Antibody substitutions against D-ribose pyranase

This site on D-ribose pyranase from Lactobacillus johnsonii poses a mixed chemical problem. Aromatic and aliphatic side chains lie among carboxylates and exposed backbone, so an antibody has to cover the greasy parts without leaving buried polar groups unpaired.

Target sequence: MKKTGVMNSNISRVIADMGHMDWLGVGDAGTPVPAETEKIDLSVRPGLPSFIDVLEEVLKELEVQKMYIAEEIKTENPKQLEAIKRTVPNVEIEFIPHSELKKDLKSSKAFIRTGEETPYSNVILESGVVF

Starting antibody Fv: VH: EVQLVESGGGLVQPGGSLRLSCAASGFTFSDYDMNWVRQAPGKGLEWVGQIQSKRQGGTTHYAESVKGRFTISRDDSKNSLYLQMNSLKTEDTAVYYCARTDPGKGYSLGYWGQGTTVTVSS VL: DIVMTQTPLSLSVTPGQPASISCKSSQSLLAPRGRYLLNWVLQKPGQSPQRLIYEASKRDSGVPDRFSGSGSGTDFTLKISRVEAEDVGVYYCMQNSKGFTFGQGTKLEIK

Backbone model:
């Protein structure tokens, strides 16, 4: 078993194909995914895998320069927001309405669906410089 | 005003080594990814490599043509970018520019130094 | 690796006439929200390169409005509506989607 890196072949493929400023979504079980966006569905059952566990694994492979997060998380799920901030304390966060985040997913290379059930547990990760 | 000044160029034999410096002023150097770009005599521009800002982890990336031979480093306390060039080849002969990545302008290369000339001849 | 191909490689223009330079990438340079990671750089004789256009169509500060960039996907164009003597130099397109790759350059001269 590898000691580093994402073991899921679909996630690794998507990350390897991303260029600078490309987007990758990671989110909860309930967020609708646009038809044109590849869905990588990791959900097994409610809560498994958690959003934060999947996010942490993705961040081991993807260099991220910016995140987009729904504004609603600030009031509706502040615990998850704090968990996100702890994973990448130096990454810029832009808050946008959840309605806009859902629309923006159509521009993502993929959306990784987790088993997370707490509300507004979604990020769009913007890739940093790729070589 | 943003200024970048390269130095350390010169004449060196194939297989030799040379270290270039780029002194930065007029901006918070530690916040920016920094690049080396070269231009062989009478030729176009070729990206050599990048070092990320300290906040981004300070990772380095290189063009395939220089991997294993060139090392980029930075000293944020001195506002300085460095290029260590080892195992130099005649095809490394070029003017070497340092350039700043501008996040607010699409991560393009917006500020360039005057360049320093490296000549590798046998 | 993304290959950038410029045409023409050399251009001789009467002052006051338009000029057009094409840049083609081997892969799409589309980024989210309709941005393109394609830039134009000018190197005047004896000078360092300077940014003209970023994100395919956005002029850098101080760049005259006779310069315009356009294009999408893999095909991009820099236009100069009326060439002036100060526009002499070599024009490079550059992609920054995966690494940094320059086109071969287009030398613009006044005849």
């Amino acid at each position: 078993m590898k000691k580093t890196g994402v073991m899921n072949s679909n996630i690794s493929r998507v990350i390897a194909d991303m260029g600078h400023m490309d987007w990758l979504g990671v989110g909860d079980a309930g967020t609708p995914v646009p038809a044109e966006t590849e869905k990588i569905d990791l959900s097994v059952r409610p809560g498994l895998p958690s959003f934060i566990d999947v996010l942490e694994e993705v961040l081991k492979e993807l260099e991220v320069q910016k995140m987009y997060i729904a504004e609603e998380i600030k009031t509706e799920n502040p615990k998850q927001l704090e968990a996100i901030k702890r994973t990448v304390p130096n990454v810029e966060i832009e808050f946008i309405p959840h309605s806009e985040l859902k629309k923006d997913l159509k521009s993502s290379k993929a959306f990784i669906r987790t088993g997370e059930e707490t509300p507004y547990s979604n990020v769009i990760l913007e890739s940093g410089v790729v070589f | 005003e943003v200024q970048l000044v390269e130095s350390g160029g010169g004449l060196v034999q194939p297989g030799g080594s040379l270290r270039l410096s780029c002194a930065a002023s007029g901006f918070t150097f530690s916040d920016y990814d920094m690049n080396w770009v070269r231009q062989a005599p009478g030729k176009g521009l070729e990206w050599v490599g990048q070092i990320q800002s300290k906040r981004q982890g300070g990772t380095t990336h290189y063009a395939e043509s220089v991997k294993g031979r060139f090392t980029i480093s930075r000293d944020d306390s001195k506002n300085s970018l460095y290029l260590q060039m080892n195992s130099l080849k005649t095809e490394d002969t070029a003017v070497y520019y340092c350039a700043r990545t501008d996040p607010g302008k699409g991560y393009s290369l917006g500020y360039w130094g005057q360049g320093t000339t490296v000549t590798v001849s046998s | 690796d993304i290959v950038m191909t410029q045409t023409p490689l050399s251009l001789s223009v009467t002052p006051g006439q338009p000029a057009s330079i094409s840049c083609k990438s081997s892969q799409s340079l589309l980024a989210p929200r309709g941005r393109y990671l394609l830039n134009w750089v000018l190197q005047k004789p004896g000078q360092s390169p300077q940014r003209l256009i970023y994100e395919a169509s956005k002029r850098d500060s101080g760049v005259p409005d006779r310069f315009s960039g356009s294009g999408s996907g893999t095909d991009f164009t820099l236009k100069i509506s009326r060439v002036e003597a100060e526009d002499v130099g070599v024009y490079y397109c550059m992609q920054n989607s995966k690494g940094f790759t320059f086109g071969q350059g287009t030398k613009l001269e006044i005849k």

All structures here are predicted, and every binding outcome is computed from their interfaces rather than measured. Numbering is sequential along each chain.

In the starting model, light-chain CDR-L1 lies over target H20 to W23, while CDR-L3 hydrogen bonds to the backbone of target H20 and V130. Both chains gather around the target's terminal F131. This Fv is our first working design.

1. Light-chain S97D and G99R alter two CDR-L3 residues that make backbone-to-backbone hydrogen bonds with target H20 and V130, respectively. Predicted affinity falls sharply, and the complex cannot be modelled reliably. Arginine may not fit where glycine approaches the target so closely, or the aspartate may be unwelcome, but the pair cannot tell us which.

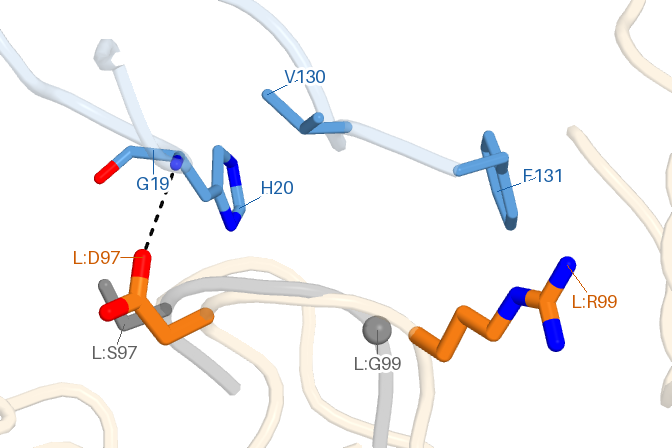
Light-chain S97D and G99R beside target H20 and V130, with old side chains gray, new ones orange and target residues blue. Dashes in these pictures mark polar contacts in a single prediction; only those that persist from model to model count as bonds in the text.

2. Heavy-chain Q56Y replaces a CDR-H2 glutamine that grazes target E63 and V64, and light-chain S97N replaces the serine bonded to target H20. Together they make predicted affinity fall. With no trustworthy pose to inspect, the cause stays open.

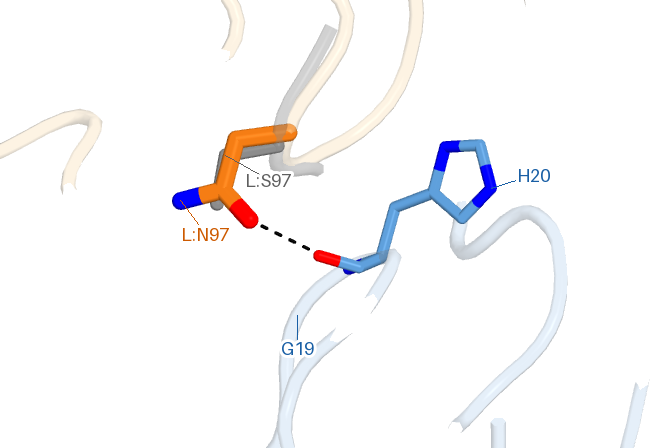
Light-chain S97N beside target G19 and H20.

3. Heavy-chain Q52R puts a positive charge in CDR-H2, where glutamine only brushes target E63. Predicted affinity is essentially unchanged, so the starting Fv remains the working design. The arginine rests against target V129 without forming a salt bridge, and nearby contacts reshuffle, with heavy-chain Q50 and H61 leaving target F131.

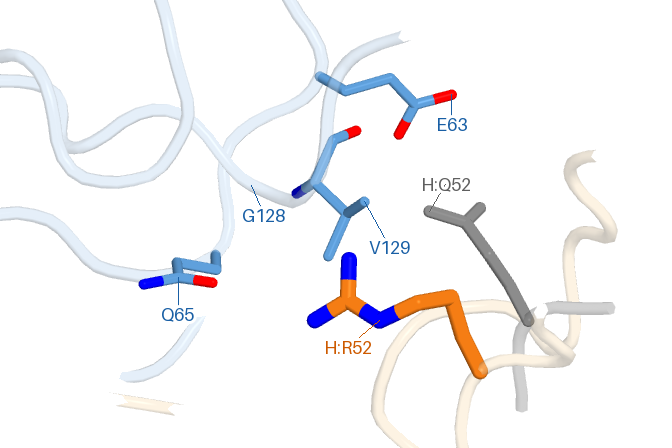
Heavy-chain Q52R with target E63, Q65 and V129.

4. Heavy-chain D33N neutralizes a CDR-H1 aspartate in marginal contact with target V129. Predicted affinity falls, and no dependable pose emerges. So small a contact does not explain the loss, though the carboxylate might help organize the antibody's own loops.

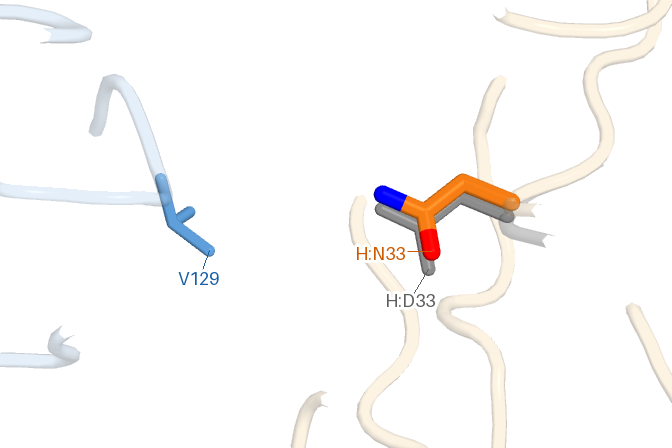
Heavy-chain D33N near target V129.

5. Heavy-chain Q52R, at the edge of target E63, now comes with light-chain L37A, which shortens a CDR-L1 leucine lying against target H20 and M21. Predicted affinity rises sharply, and both substitutions enter the working design. Heavy-chain R52 forms a salt bridge with target E63, hydrogen bonds to the V129 backbone and touches F131. Light-chain A37 hardly reaches the target, but light-chain A31 now meets target M21, and light-chain R33 gains target Y68 and a salt bridge to E94. Since Q52R alone did little, removing bulk may be what lets CDR-L1 settle.

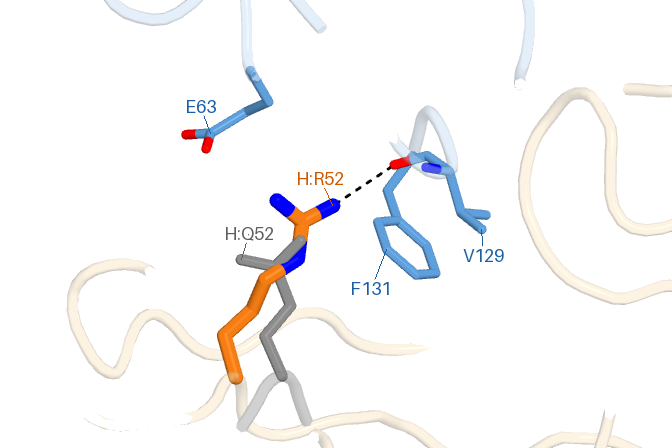
Heavy-chain Q52R with target E63, V129 and F131.

6. Heavy-chain R52Y removes the arginine paired with target E63, while light-chain F100Y adds a hydroxyl to the CDR-L3 ring against target V129 and F131. Predicted affinity holds level, and neither is kept. Heavy-chain Y52 preserves the packing and the bond to the target V129 backbone. The salt bridge goes, perhaps offset by a new one between light-chain K98 and target D17.

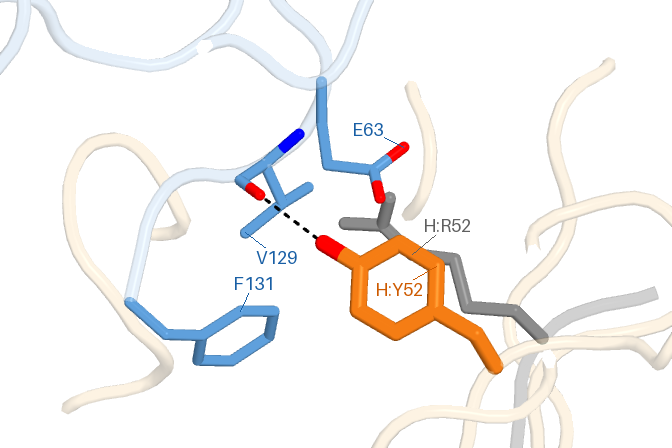
Heavy-chain R52Y among target E63, V129 and F131.

7. Light-chain F100Y now appears alone, on the ring contacting target V129 and F131. There is no appreciable change in predicted affinity, and phenylalanine stays. Tyrosine makes the same contacts, suggesting that the hydroxyl is accommodated but adds nothing.

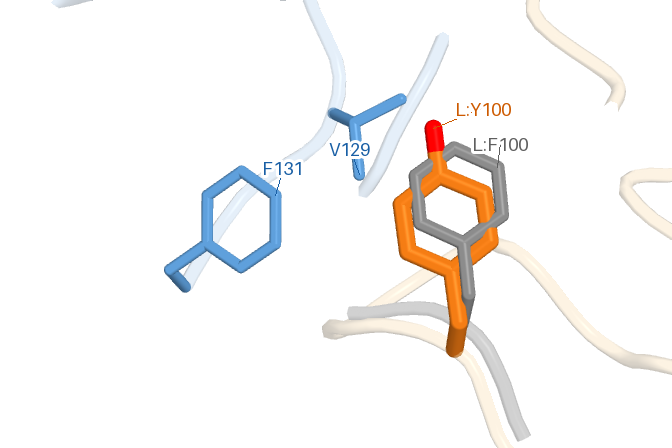
Light-chain F100Y beside target V129 and F131.

8. Heavy-chain R52Q restores glutamine where arginine engages target E63, V129 and F131. Predicted affinity stays about the same, and the working design retains arginine. Glutamine merely skims E63, so the arginine's attractive-looking contacts appear dispensable. This design differs from the start only by light-chain L37A, which isolates that truncation as the main source of the gain in design 5.

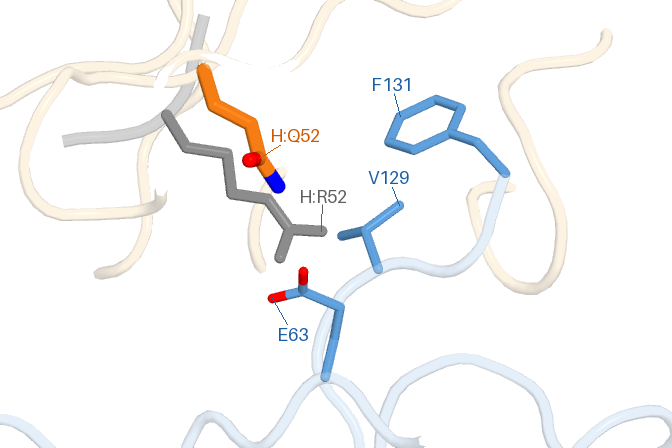
Heavy-chain R52Q with target E63, V129 and F131.

9. Light-chain P32L changes the CDR-L1 proline resting on target W23 and S107, and light-chain F100I changes the ring against target V129 and F131. The result is a steep fall in predicted affinity, with no reliable placement of the antibody. Proline may set the loop's shape, and branched isoleucine may fill a flat ring's space poorly. Either could be responsible.

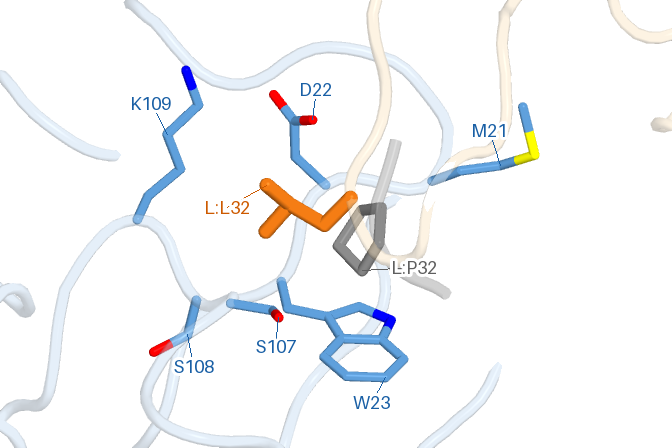
Light-chain P32L near target D22, W23 and S107.

10. Light-chain A31Y and A37F enlarge two CDR-L1 alanines, the first touching target M21 and the second scarcely reaching H20 and M21. Predicted affinity falls a long way, and the pose becomes uncertain. Crowding is the likely cause, consistent with the benefit of trimming light-chain L37, although neither ring is tested separately.

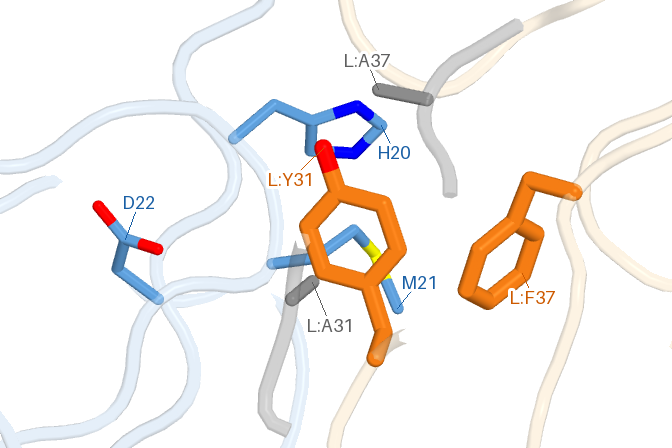
Light-chain A31Y and A37F beside target H20, M21 and D22.

11. Light-chain N96Q lengthens a CDR-L3 residue whose backbone hydrogen bonds to target H20. Predicted affinity rises slightly, and the substitution joins the working design. The bond to H20 now comes from the side chain, so the extra methylene may give the amide a more useful reach.

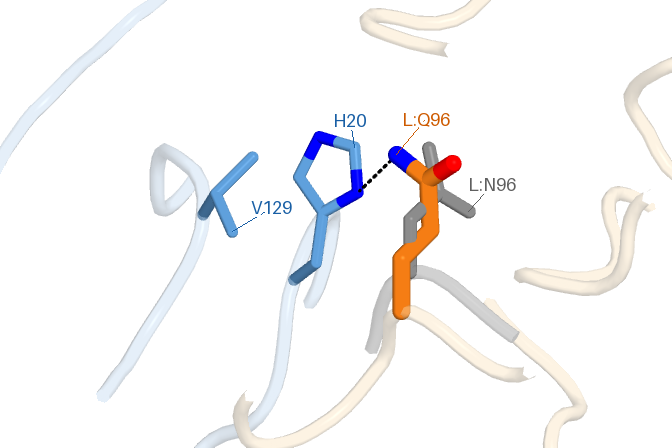
Light-chain N96Q with target H20 and V129.

12. Light-chain L30D replaces a CDR-L1 leucine at the fringe of target D22, and light-chain S97D replaces the serine paired with the target H20 backbone. Predicted affinity falls. Light-chain D97 keeps that bond, adds another and touches target G19, but its carboxylate sits close to target D22. Repulsion plausibly outweighs those gains, and light-chain K98 and F100 also lose contacts with target D17 and F131, respectively.

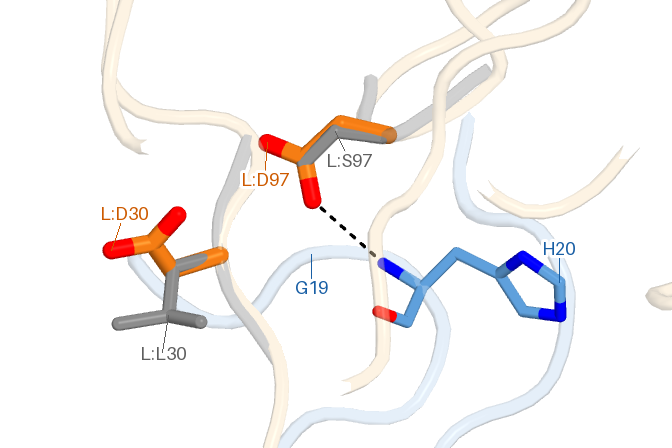
Light-chain S97D and L30D with target G19 and H20.

13. Heavy-chain Q56Y is made alone, where glutamine lightly touches target E63, V64 and N90. Predicted affinity hardly moves, and the substitution is not kept. The tyrosine also stays peripheral, probably burying too little surface to matter.

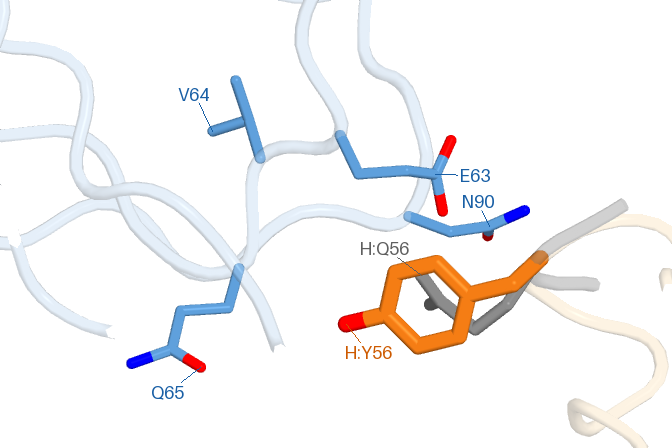
Heavy-chain Q56Y near target E63, V64, Q65 and N90.

14. Light-chain S97N swaps a hydroxyl for an amide on the residue bonded to the target H20 backbone. Predicted affinity is steady, leaving the working design as it is. The backbone bond survives, while light-chain K98 shifts its hydrogen bond from target D17 to A16. Both substitutions of design 2 are thus tolerated singly here, so that loss may reflect their combination or the earlier background.

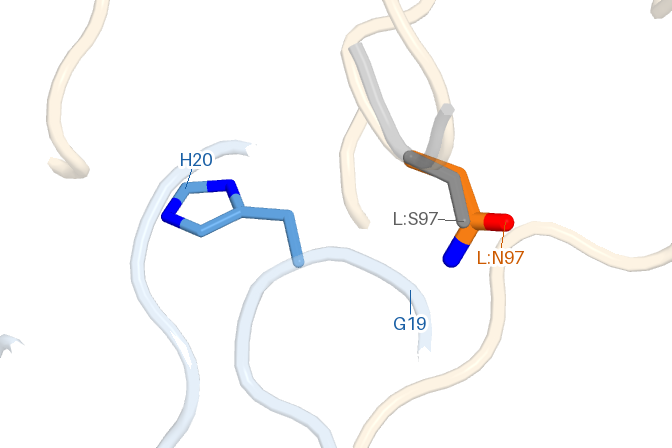
Light-chain S97N next to target G19 and H20.

15. Heavy-chain Q50W enlarges a CDR-H2 residue against target F131, and heavy-chain G106H adds a side chain where CDR-H3 grazes target H20. This time predicted affinity falls. The tryptophan reaches both V129 and F131, and the histidine makes only glancing contact. Meanwhile heavy-chain R52 loses its bond to target V129 and heavy-chain Y107 leaves target Q65, suggesting that the added bulk displaces its neighbours.

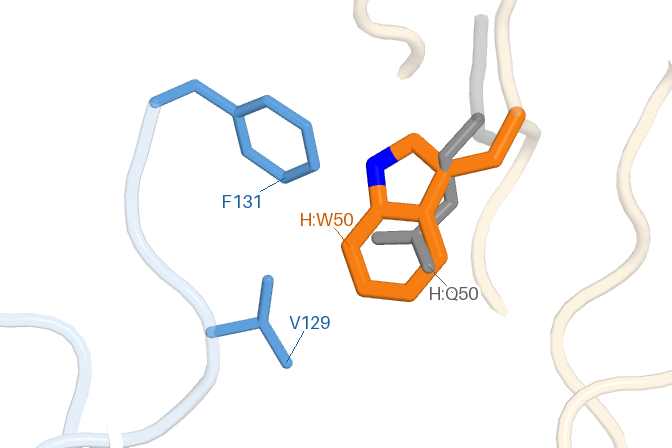
Heavy-chain Q50W beside target V129 and F131.

16. Heavy-chain R52Y removes the arginine bonded to target E63 and V129, while light-chain S97N again alters the backbone partner of target H20. A fall in predicted affinity follows. Both positions keep their hydrogen bonds, but the salt bridge disappears and light-chain F100 loses target F131. Each substitution has been tolerated before, so the cost seems to depend on context. Unlike in design 6, no replacement salt bridge appears.

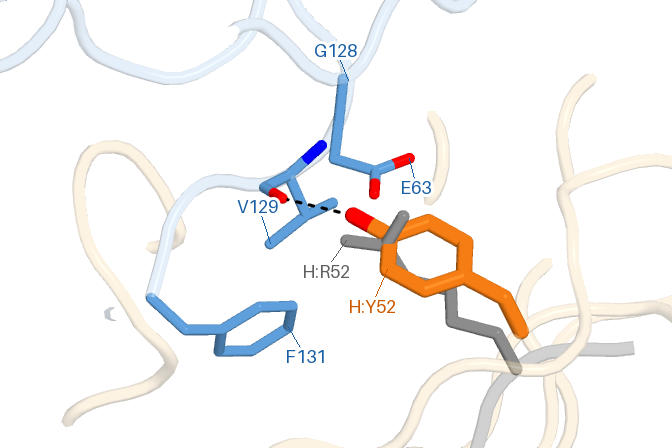
Heavy-chain R52Y with target E63, V129 and F131.

17. Light-chain L30A trims the leucine skimming target D22, and light-chain S97Y puts a ring on the residue paired with the target H20 backbone. Predicted affinity rises, and both are carried forward. Light-chain Y97 keeps the backbone bond, lies against target G19 and D22, and hydrogen bonds to D22, although light-chain Q96 loses its side-chain bond to H20. A neutral donor should suit this carboxylate better than aspartate does. Light-chain A30 remains peripheral but may make room for the ring, so the gain belongs to the pair.

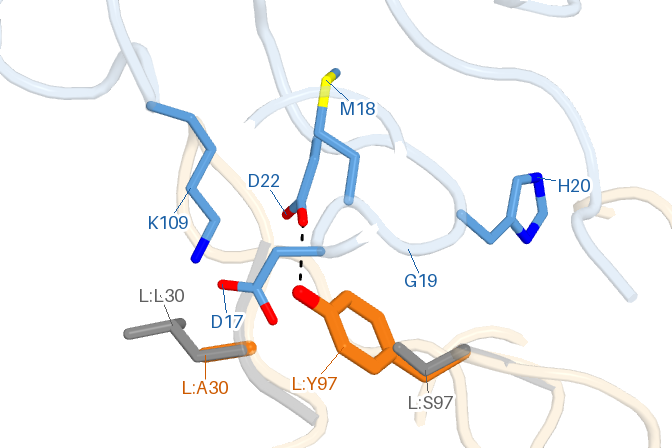
Light-chain S97Y and L30A with target G19, H20 and D22.

Design 17 is the best overall, with predicted affinity far above the start and a confidently modelled interface. It carries heavy-chain Q52R and light-chain L30A, L37A, N96Q and S97Y.

Final Fv: VH: EVQLVESGGGLVQPGGSLRLSCAASGFTFSDYDMNWVRQAPGKGLEWVGQIRSKRQGGTTHYAESVKGRFTISRDDSKNSLYLQMNSLKTEDTAVYYCARTDPGKGYSLGYWGQGTTVTVSS VL: DIVMTQTPLSLSVTPGQPASISCKSSQSLAAPRGRYALNWVLQKPGQSPQRLIYEASKRDSGVPDRFSGSGSGTDFTLKISRVEAEDVGVYYCMQQYKGFTFGQGTKLEIK

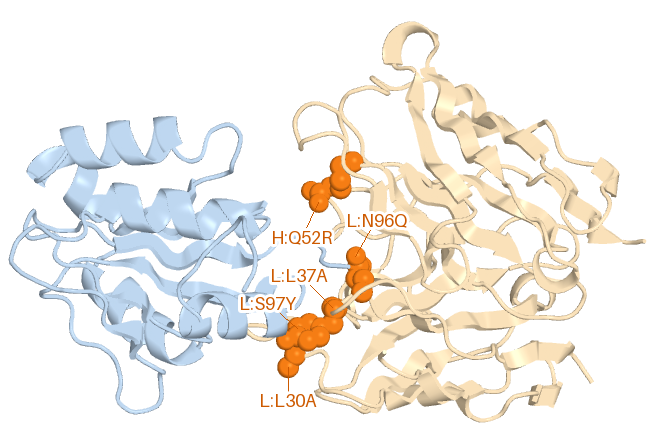
The whole final complex, with the target pale blue, the antibody pale orange and side chains that differ from the start as orange spheres.

Against this target, the predictions most clearly favor a small side chain at light-chain 37, facing target H20 and M21. Around it, light-chain A31 and P32 fit against target M21 and W23, while light-chain R33 and R35 supply positive charge for target E94, D104 and E126. In CDR-L3, the favored arrangement keeps backbone bonds from light-chain 97 and G99 to target H20 and V130. It offers target D22 a tyrosine at light-chain 97, accompanied by alanine at 30, with a slight preference for glutamine at 96.

Target F131 is held by heavy-chain W47, Q50 and H61 and by a ring at light-chain 100, either phenylalanine or tyrosine. Heavy-chain R52 can pair with target E63, though glutamine does about as well where tested.

The predictions argue against neutralizing heavy-chain D33. Less specifically, because the evidence comes from paired substitutions, they disfavor acids near target D22, large rings at light-chain 31 and 37, extra bulk at heavy-chain 50 and 106, and the loss of light-chain P32, G99 or the ring at 100.